The target was a large polyvalent protein associated domain-containing protein from Bacteroidota, and the sequence used may represent a single domain of it.

Target sequence: METVFVTADEAVERISISLQAHFPETVFAVRLEDPVTEREDICGIDVIWVDGPDRDQVEDLLDGFQGVSWDPKSGNLLSRMHHAVNAQGELVRVVYNIDYIFCDGPVEAFTQN

The starting design was a minibinder of 69 residues: SPPLRYFVAVRITVPIGGEVVSVDVLAPVARAEDLERVGEEIVEAVLEALRPYLDSDNVRYQIFHIMKQ

Computed backbone of the complex, before any changes:
């Protein structure tokens, strides 16, 4: 099975498209964080919105773009497998070159508590 | 094969001086089994340092465990 590596810039675009498809009335800002000079191989994404869905809903959707999960029961990082169908109709594995996604929203709900 | 490298990425978001402020920490971790503990220790240490300055107890944090080739 072929593996496709999605760059961080392309992951931002795919995340933006997915957010717009699932929450069409919400305005999201999706950005790559600036690299830390000594940690340039760590890629983080910020997702920000003022009004809109609860953070849990957004986090659940964006879980599909994350490559690992922590299993506290076993103490292991577990690889998450993502798959897609390419233009030739072939099943491929997709690896997103991003390490974390911080969700900062809805901002209105945070400031009202 | 090259050894795996582990990190925690933490964002702590707090109300200070009528504003919302975020503190970001990206820390290396020696072993995978330490990821949860180190993440929790970072959150506790940052919140303890900020506690005298907070407008309220309405604080949030996000923790990611990272594994690199």

The site lay largely across the target's strands and neighboring loops. It combined exposed hydrophobic residues (I42, W70, L77, Y100, F102 and F110) with acidic ones (E33, D41, D46, D99 and D104), and the binder faced it with three strands and part of a helix. All structures and effects on binding described here were computational predictions, not measurements. Each candidate was made from the running best and compared with it.

The first candidate carried A9V and T13L in the binder's first strand, where A9 had rested on target Y100 and T13 on target F110. Following these substitutions, the binder was predicted to bind less tightly, and both were dropped. V9 additionally reached target F102, and L13 reached target D104. The extra contact brought no benefit, possibly because a greasy leucine was a poor neighbor for a carboxylate.

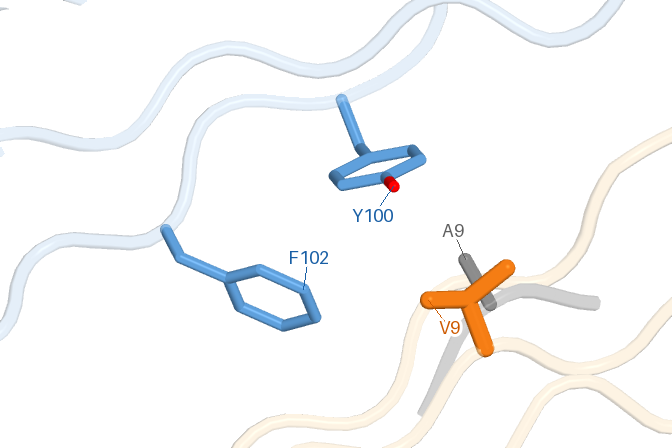
A9V beside target Y100 and F102, with the old side chain in gray, the new one in orange and target residues in blue. Each close-up shows one of several predicted models, with close polar atoms joined by dashes; the text follows the consensus of the predictions, so the two can differ.

T13L was next paired with R60K. Both original residues had touched target F110, and binder R60, in the third strand, also lay near the like-charged target R55. The pair made predicted binding worse and was discarded. K60 kept the F110 contact without the close approach to R55, while L13 again met target D104. As the substitution common to both candidates, T13L was the natural suspect, although it was never tested alone.

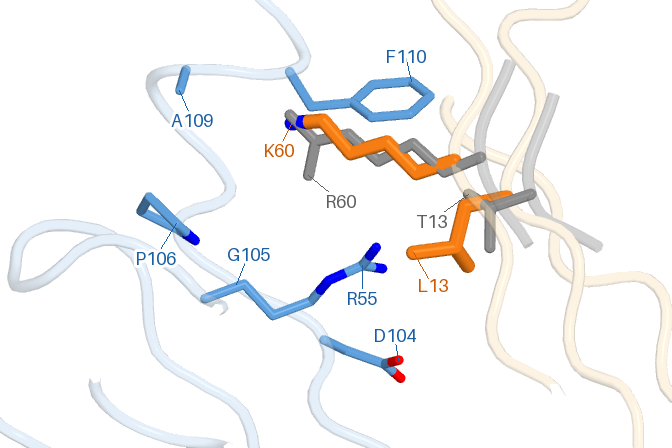
R60K and T13L with target R55, D104, G105, P106, A109 and F110.

A32W enlarged a binder helix residue that had only grazed target W70 and G75. With it applied, predicted binding was roughly maintained, and the starting design remained the running best. W32 lay against target W70, S74 and G75, but this peripheral patch apparently offered little reward for covering it.

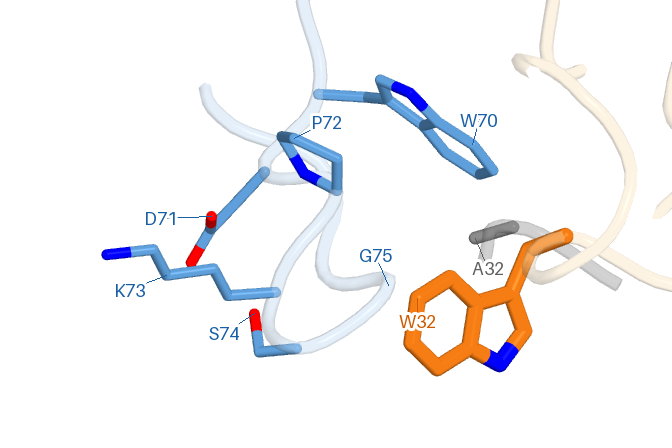
A32W beside the target stretch from W70 to G75.

R11D and V59N followed. Binder R11, in the first strand, had formed salt bridges with target E33, D46 and D104 and leaned on F102, while the binder's loop residue V59 had hardly reached target F110. The binder was now expected to bind far less readily, and neither change was kept. No reliable placement on the target emerged. An aspartate facing an acidic cluster would replace attraction with repulsion, which seemed the likelier cause.

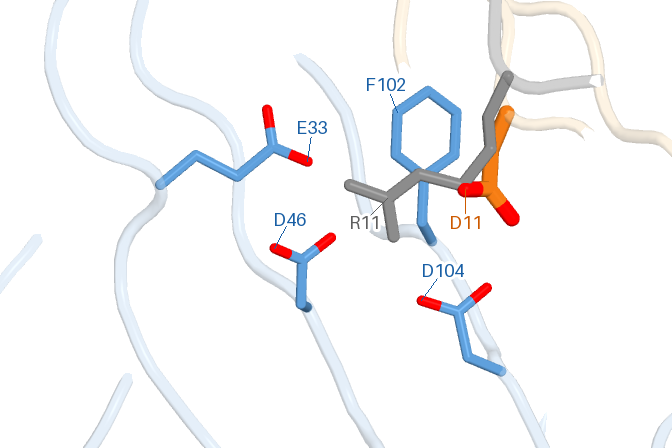
R11D with target E33, D46, F102 and D104.

V59A then probed the same loop residue and its marginal contact with target F110. The candidate was predicted to bind about as tightly as the running best and was not adopted. A59 still only brushed F110, and binder V20 picked up target T111. The valine side chain therefore seemed to contribute little to the interface.

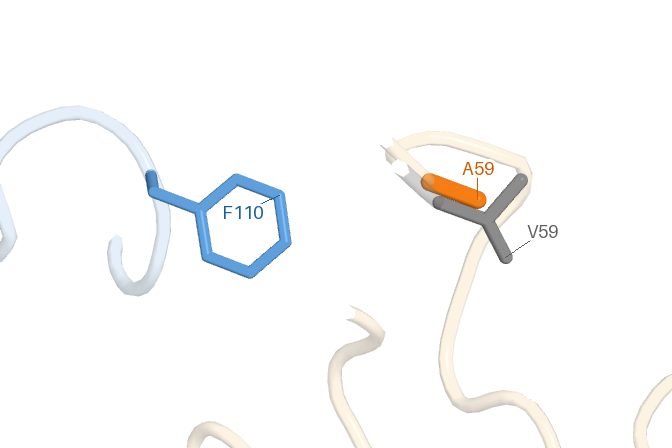
V59A near target F110.

R60W and F64K altered the binder's third strand. R60 had sat on target F110 near R55, and F64 had lain against target Q66, Y100, I101 and F102. Together they made the modelled binding better, and this candidate became the running best. W60 spread over target D104, G105 and F110, while K64 retained Y100 and F102 and hydrogen-bonded to the backbone of target I101. Tryptophan plausibly relieved charge repulsion while covering more surface, and lysine could pair a nonpolar stem with a polar tip. Their separate shares were not resolved.

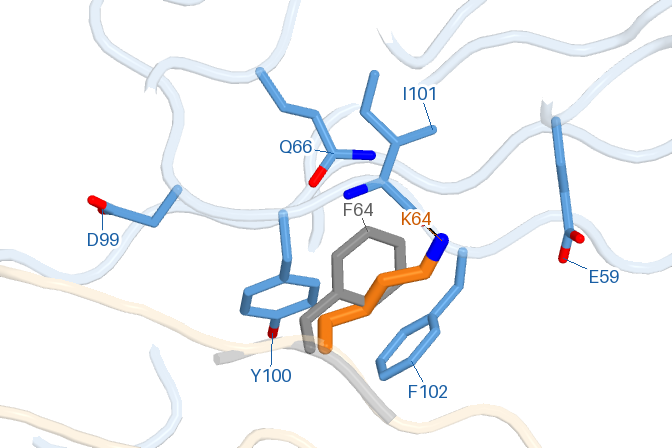
F64K among target E59, Q66, D99, Y100, I101 and F102.

The next candidate combined R11N, at the binder arginine that bridged target E33, D46 and D104, with V59I at the edge of target F110. With these applied, predicted binding was greatly reduced, and both were rejected. N11 kept contact with target F102 but formed no salt bridges, and I59 remained marginal. The short, neutral asparagine was the probable cause, since it left the acidic cluster without its counter-charge.

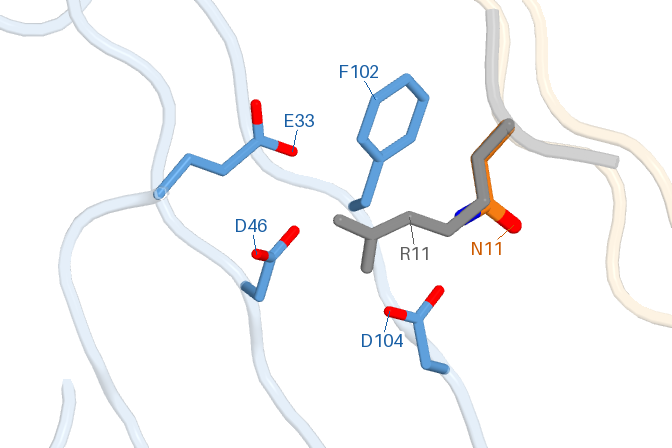
R11N with target E33, D46, F102 and D104.

Y6F was tested with the reversion W60R. Binder Y6, in the first strand, had touched target L77, and W60 had covered target D104, G105 and F110. The binder was now expected to bind much less readily, so the running best stood. Its pose shifted, neither new residue held a stable contact, and binder K68 lost its hydrogen bond to the backbone of target D41. Loss of the tryptophan may have contributed, but the contacts did not explain so large an effect.

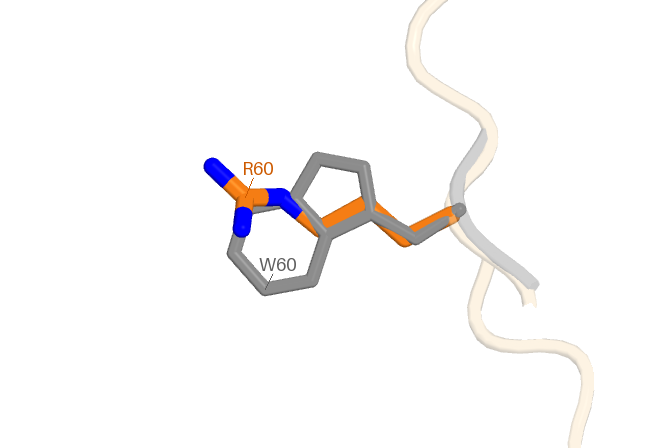
W60R, with the earlier binder overlaid on the new pose and no target residue near enough to be drawn.

W60R was also combined with L26E, which replaced a leucine in the binder's second strand that had rested on target V36 and I42. Following this pair, the binder was predicted to bind less tightly, and it was set aside. E26 kept only V36, while R60 returned to the vicinity of target R55 and gave up D104 and G105. Either a charge on the hydrophobic patch or the restored repulsion could have been responsible.

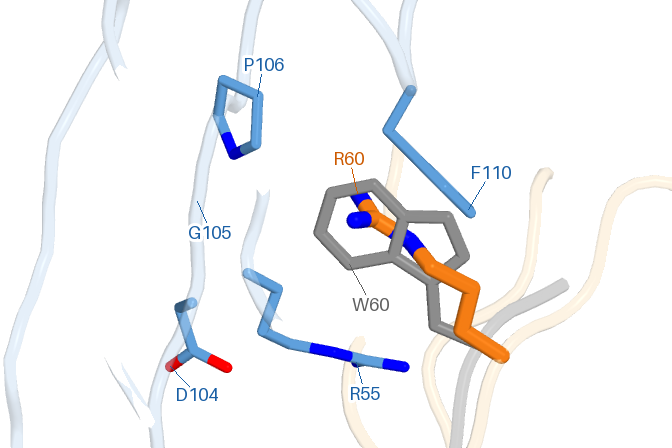
W60R with target R55, D104, G105, P106 and F110.

N58L and Y61Q came next. The binder's loop residue N58 had hydrogen-bonded to the backbone of target F110 and touched F110 and N113, whereas Y61, in the third strand, had barely approached target R55. They made predicted binding far worse and were not retained. The binder adopted a different pose in which neither residue consistently met the target. Leucine could not reproduce the asparagine's side-chain hydrogen bond, though removing the tyrosine may also have disturbed the binder's own fold.

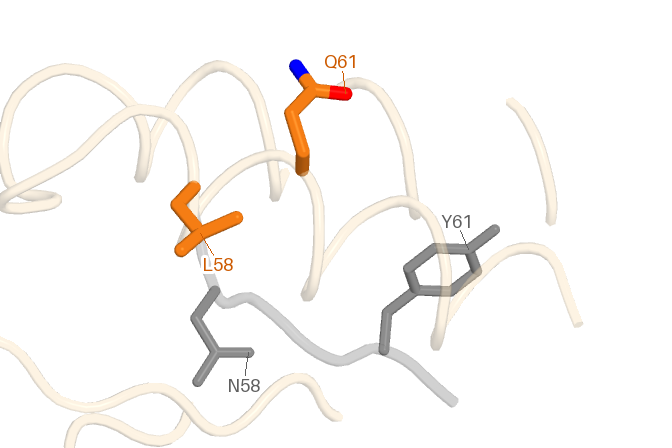
N58L and Y61Q, with the earlier binder overlaid on the new pose and no target residue within drawing range.

P28L, in the binder's second strand, and E36R, in its helix, changed residues that had no persistent contact with the target. With them applied, predicted binding was enhanced, and both entered the running best. L28 stayed off the interface, but R36 lay against target W70. Binder H65 also gained a hydrogen bond to W70, and binder I66 reached target I42. Arginine suits an aromatic ring, and the charge reversal may have suited this acidic target, although an indirect effect of L28 could not be excluded.

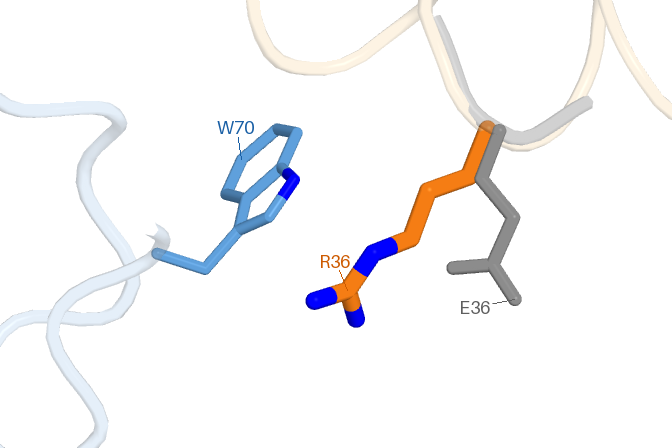
E36R beside target W70.

V10M and H65M were then introduced. Binder V10, in the first strand, had skimmed target F102, and H65, in the third, had both touched and hydrogen-bonded to target W70. The binder was now expected to bind far less readily, and the pair was dropped. With no dependable pose, the cause remained uncertain. A flexible methionine may have fitted W70 less well than a compact ring, or M10 may have disrupted the binder's packing.

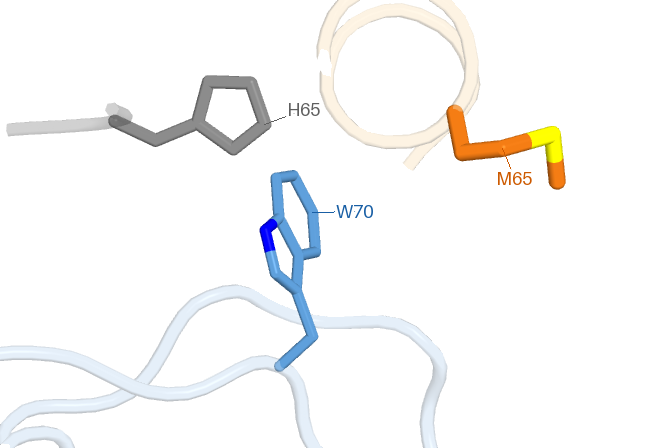
H65M near target W70, with the variant overlaid on the earlier design's pose.

Another candidate joined W60R to Q62E. Binder W60 had by then covered target R55, D104, G105 and F110. Nearby, Q62 had touched target F102 and C103 and hydrogen-bonded to D104 and the C103 backbone. Following these substitutions, the binder was predicted to bind less tightly, and neither was kept. E62 preserved the backbone bond but lost the one to D104 and sat near the negative charges of target E59 and D104. R60 bonded to the target G105 backbone yet again faced R55. Both changes thus brought like charges together, a plausible reason for the decline.

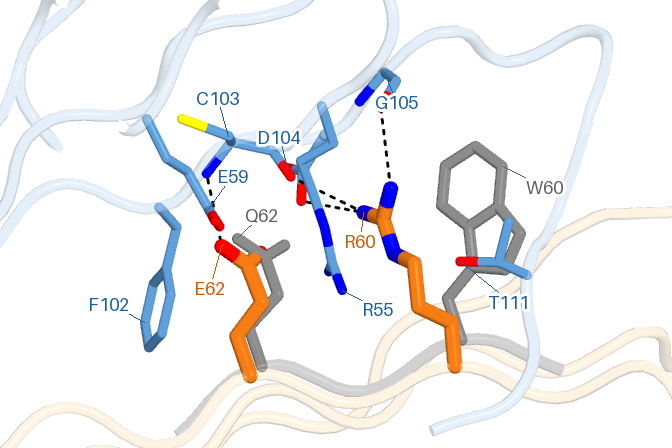
Q62E and W60R with target R55, E59, F102, C103, D104, G105 and T111.

R5Y and K64Y each replaced a basic binder residue. R5, in the first strand, had formed salt bridges with target E40 and D41, and K64 had engaged target Y100, F102 and the I101 backbone. The pair made modelled binding much worse and was discarded. Y5 merely grazed target R39, whereas Y64 kept the lysine's contacts and added a hydrogen bond to target Q66. The lost salt bridges were the more evident defect, though the removal of positive charge at both positions may have mattered.

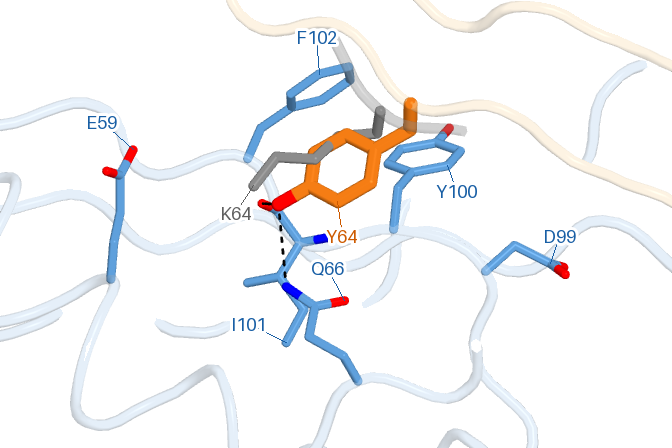
K64Y among target E59, Q66, D99, Y100, I101 and F102.

L26N and K64L were examined together. Binder L26 had covered target V36 and I42, and K64 had lain along target Y100 and F102 while bonding to the I101 backbone. With these applied, predicted binding was sharply reduced, leaving the running best unchanged. No well-defined complex was obtained. Asparagine was presumably a poor match for the aliphatic patch, and leucine lacked the lysine's polar tip, but the two effects could not be separated.

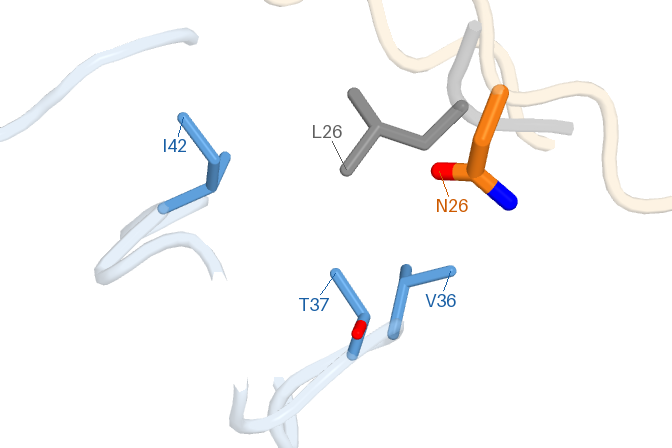
L26N near target V36, T37 and I42, with the variant overlaid on the earlier design's pose.

I66M alone changed a residue in the binder's third strand that had nestled against target I42, D99 and Y100. The binder was now expected to bind much less readily, and isoleucine was retained. M66 lost I42, the pose moved, and binder R36 parted from target W70. Since both side chains are hydrophobic, shape probably made the difference, as the stiff, beta-branched isoleucine favors a strand and may have held the binder in register.

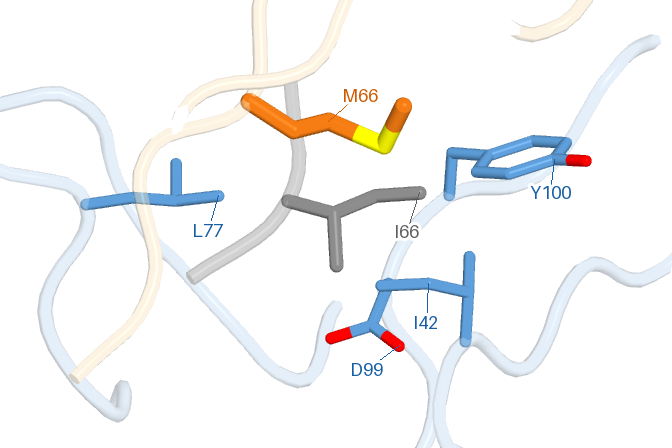
I66M with target I42, L77, D99 and Y100.

R11Q, also a single substitution, revisited the binder arginine that paired with target E33, D46 and D104. The candidate was predicted to bind far less tightly and was rejected. Q11 hydrogen-bonded to target D46 and still touched F102, but the salt bridges were gone, and binder L35 and R36 lost target W70. This isolated the importance of R11. Together with the aspartate and asparagine variants, it suggested that neutral hydrogen bonding could not replace a long, positively charged side chain here.

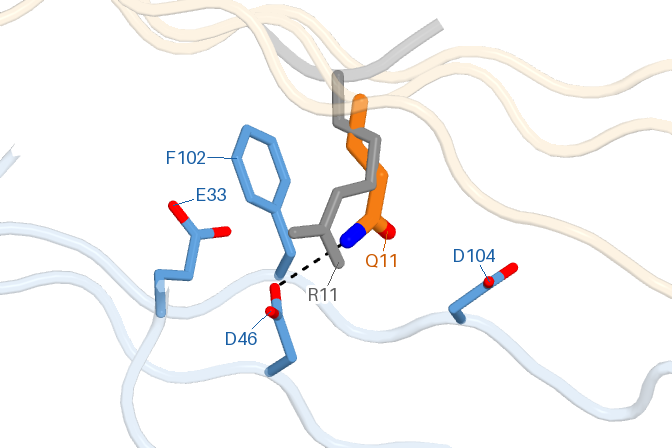
R11Q with target E33, D46, F102 and D104.

A9L was combined with K68R. Binder A9 had sat against target Y100 and F102. K68, at the end of the third strand, had touched target I42, formed a salt bridge with D99 and hydrogen-bonded to the D41 backbone. The substitutions made predicted binding far worse and were not carried forward. The binder could not be placed with confidence. Because arginine preserved the charge, crowding by L9 seemed more likely, in keeping with the earlier valine, although neither larger residue was tested alone.

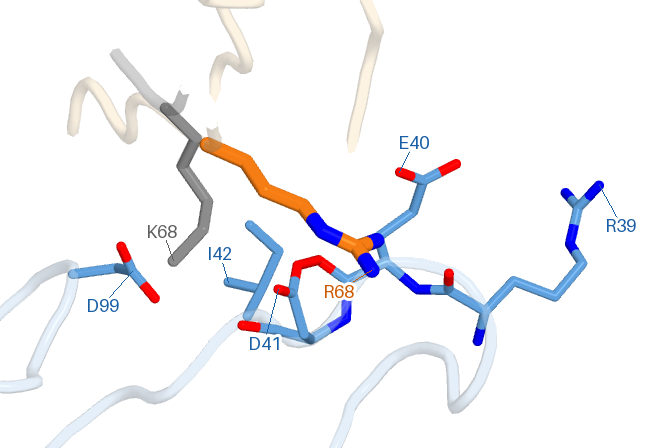
K68R near target R39, E40, D41, I42 and D99, with the variant overlaid on the earlier design's pose.

H65P replaced the binder histidine that had touched and hydrogen-bonded to target W70. With it applied, predicted binding was enhanced, and the candidate became the running best. P65 lost that hydrogen bond but fitted against target V68, S69, W70 and L77. The backbone of binder I63 now bonded to W70, and binder K64 formed a salt bridge with target E59. Proline often disrupts strands, but here its compact, rigid ring appeared to fill a hydrophobic hollow and position its neighbors, which the flexible methionine may have been unable to do.

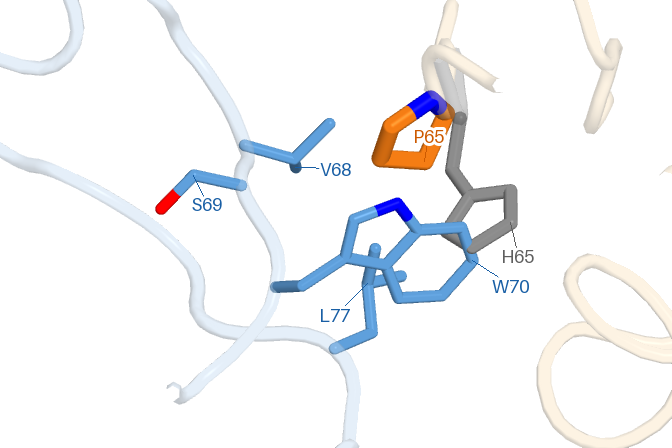
H65P against target V68, S69, W70 and L77.

This candidate was the best overall. It carried P28L, E36R, R60W, F64K and H65P, had a confidently modelled interface, and was predicted to bind far better than the starting design.

Final sequence: SPPLRYFVAVRITVPIGGEVVSVDVLALVARAEDLRRVGEEIVEAVLEALRPYLDSDNVWYQIKPIMKQ

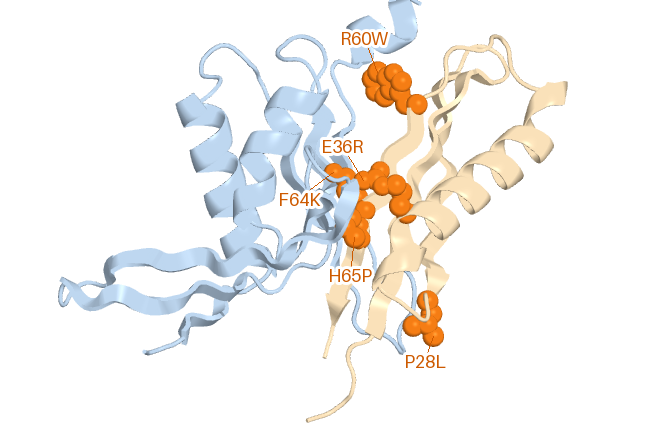
The final complex, with the target in pale blue, the binder in pale orange and the side chains that differ from the start as orange spheres.

Overall, the predictions favored a binder that met the target's acidic groups with positive charge and its hydrophobic patches with closely fitting side chains. The clearest evidence came from single substitutions, which supported binder R11 at target E33, D46 and D104, the branched I66 at target I42 and Y100, and the compact P65 at target V68, W70 and L77.

Paired substitutions gave less certain support for basic residues at binder positions 5, 64 and 68, facing target E40, E59 and D99, respectively. They also favored arginine at binder position 36 against target W70, tryptophan at 60 over target G105 and F110, and leucine at 26 on target V36 and I42. Neutral amides at binder positions 58 and 62 supplied hydrogen bonds to the target backbone. The predictions argued against neutral or acidic replacements for binder R11, methionine at 66 and, more tentatively, larger residues at 9 and 13, positive charge at 60 and negative charge at 62. Added bulk at binder position 32 and trimming at 59 made little predicted difference.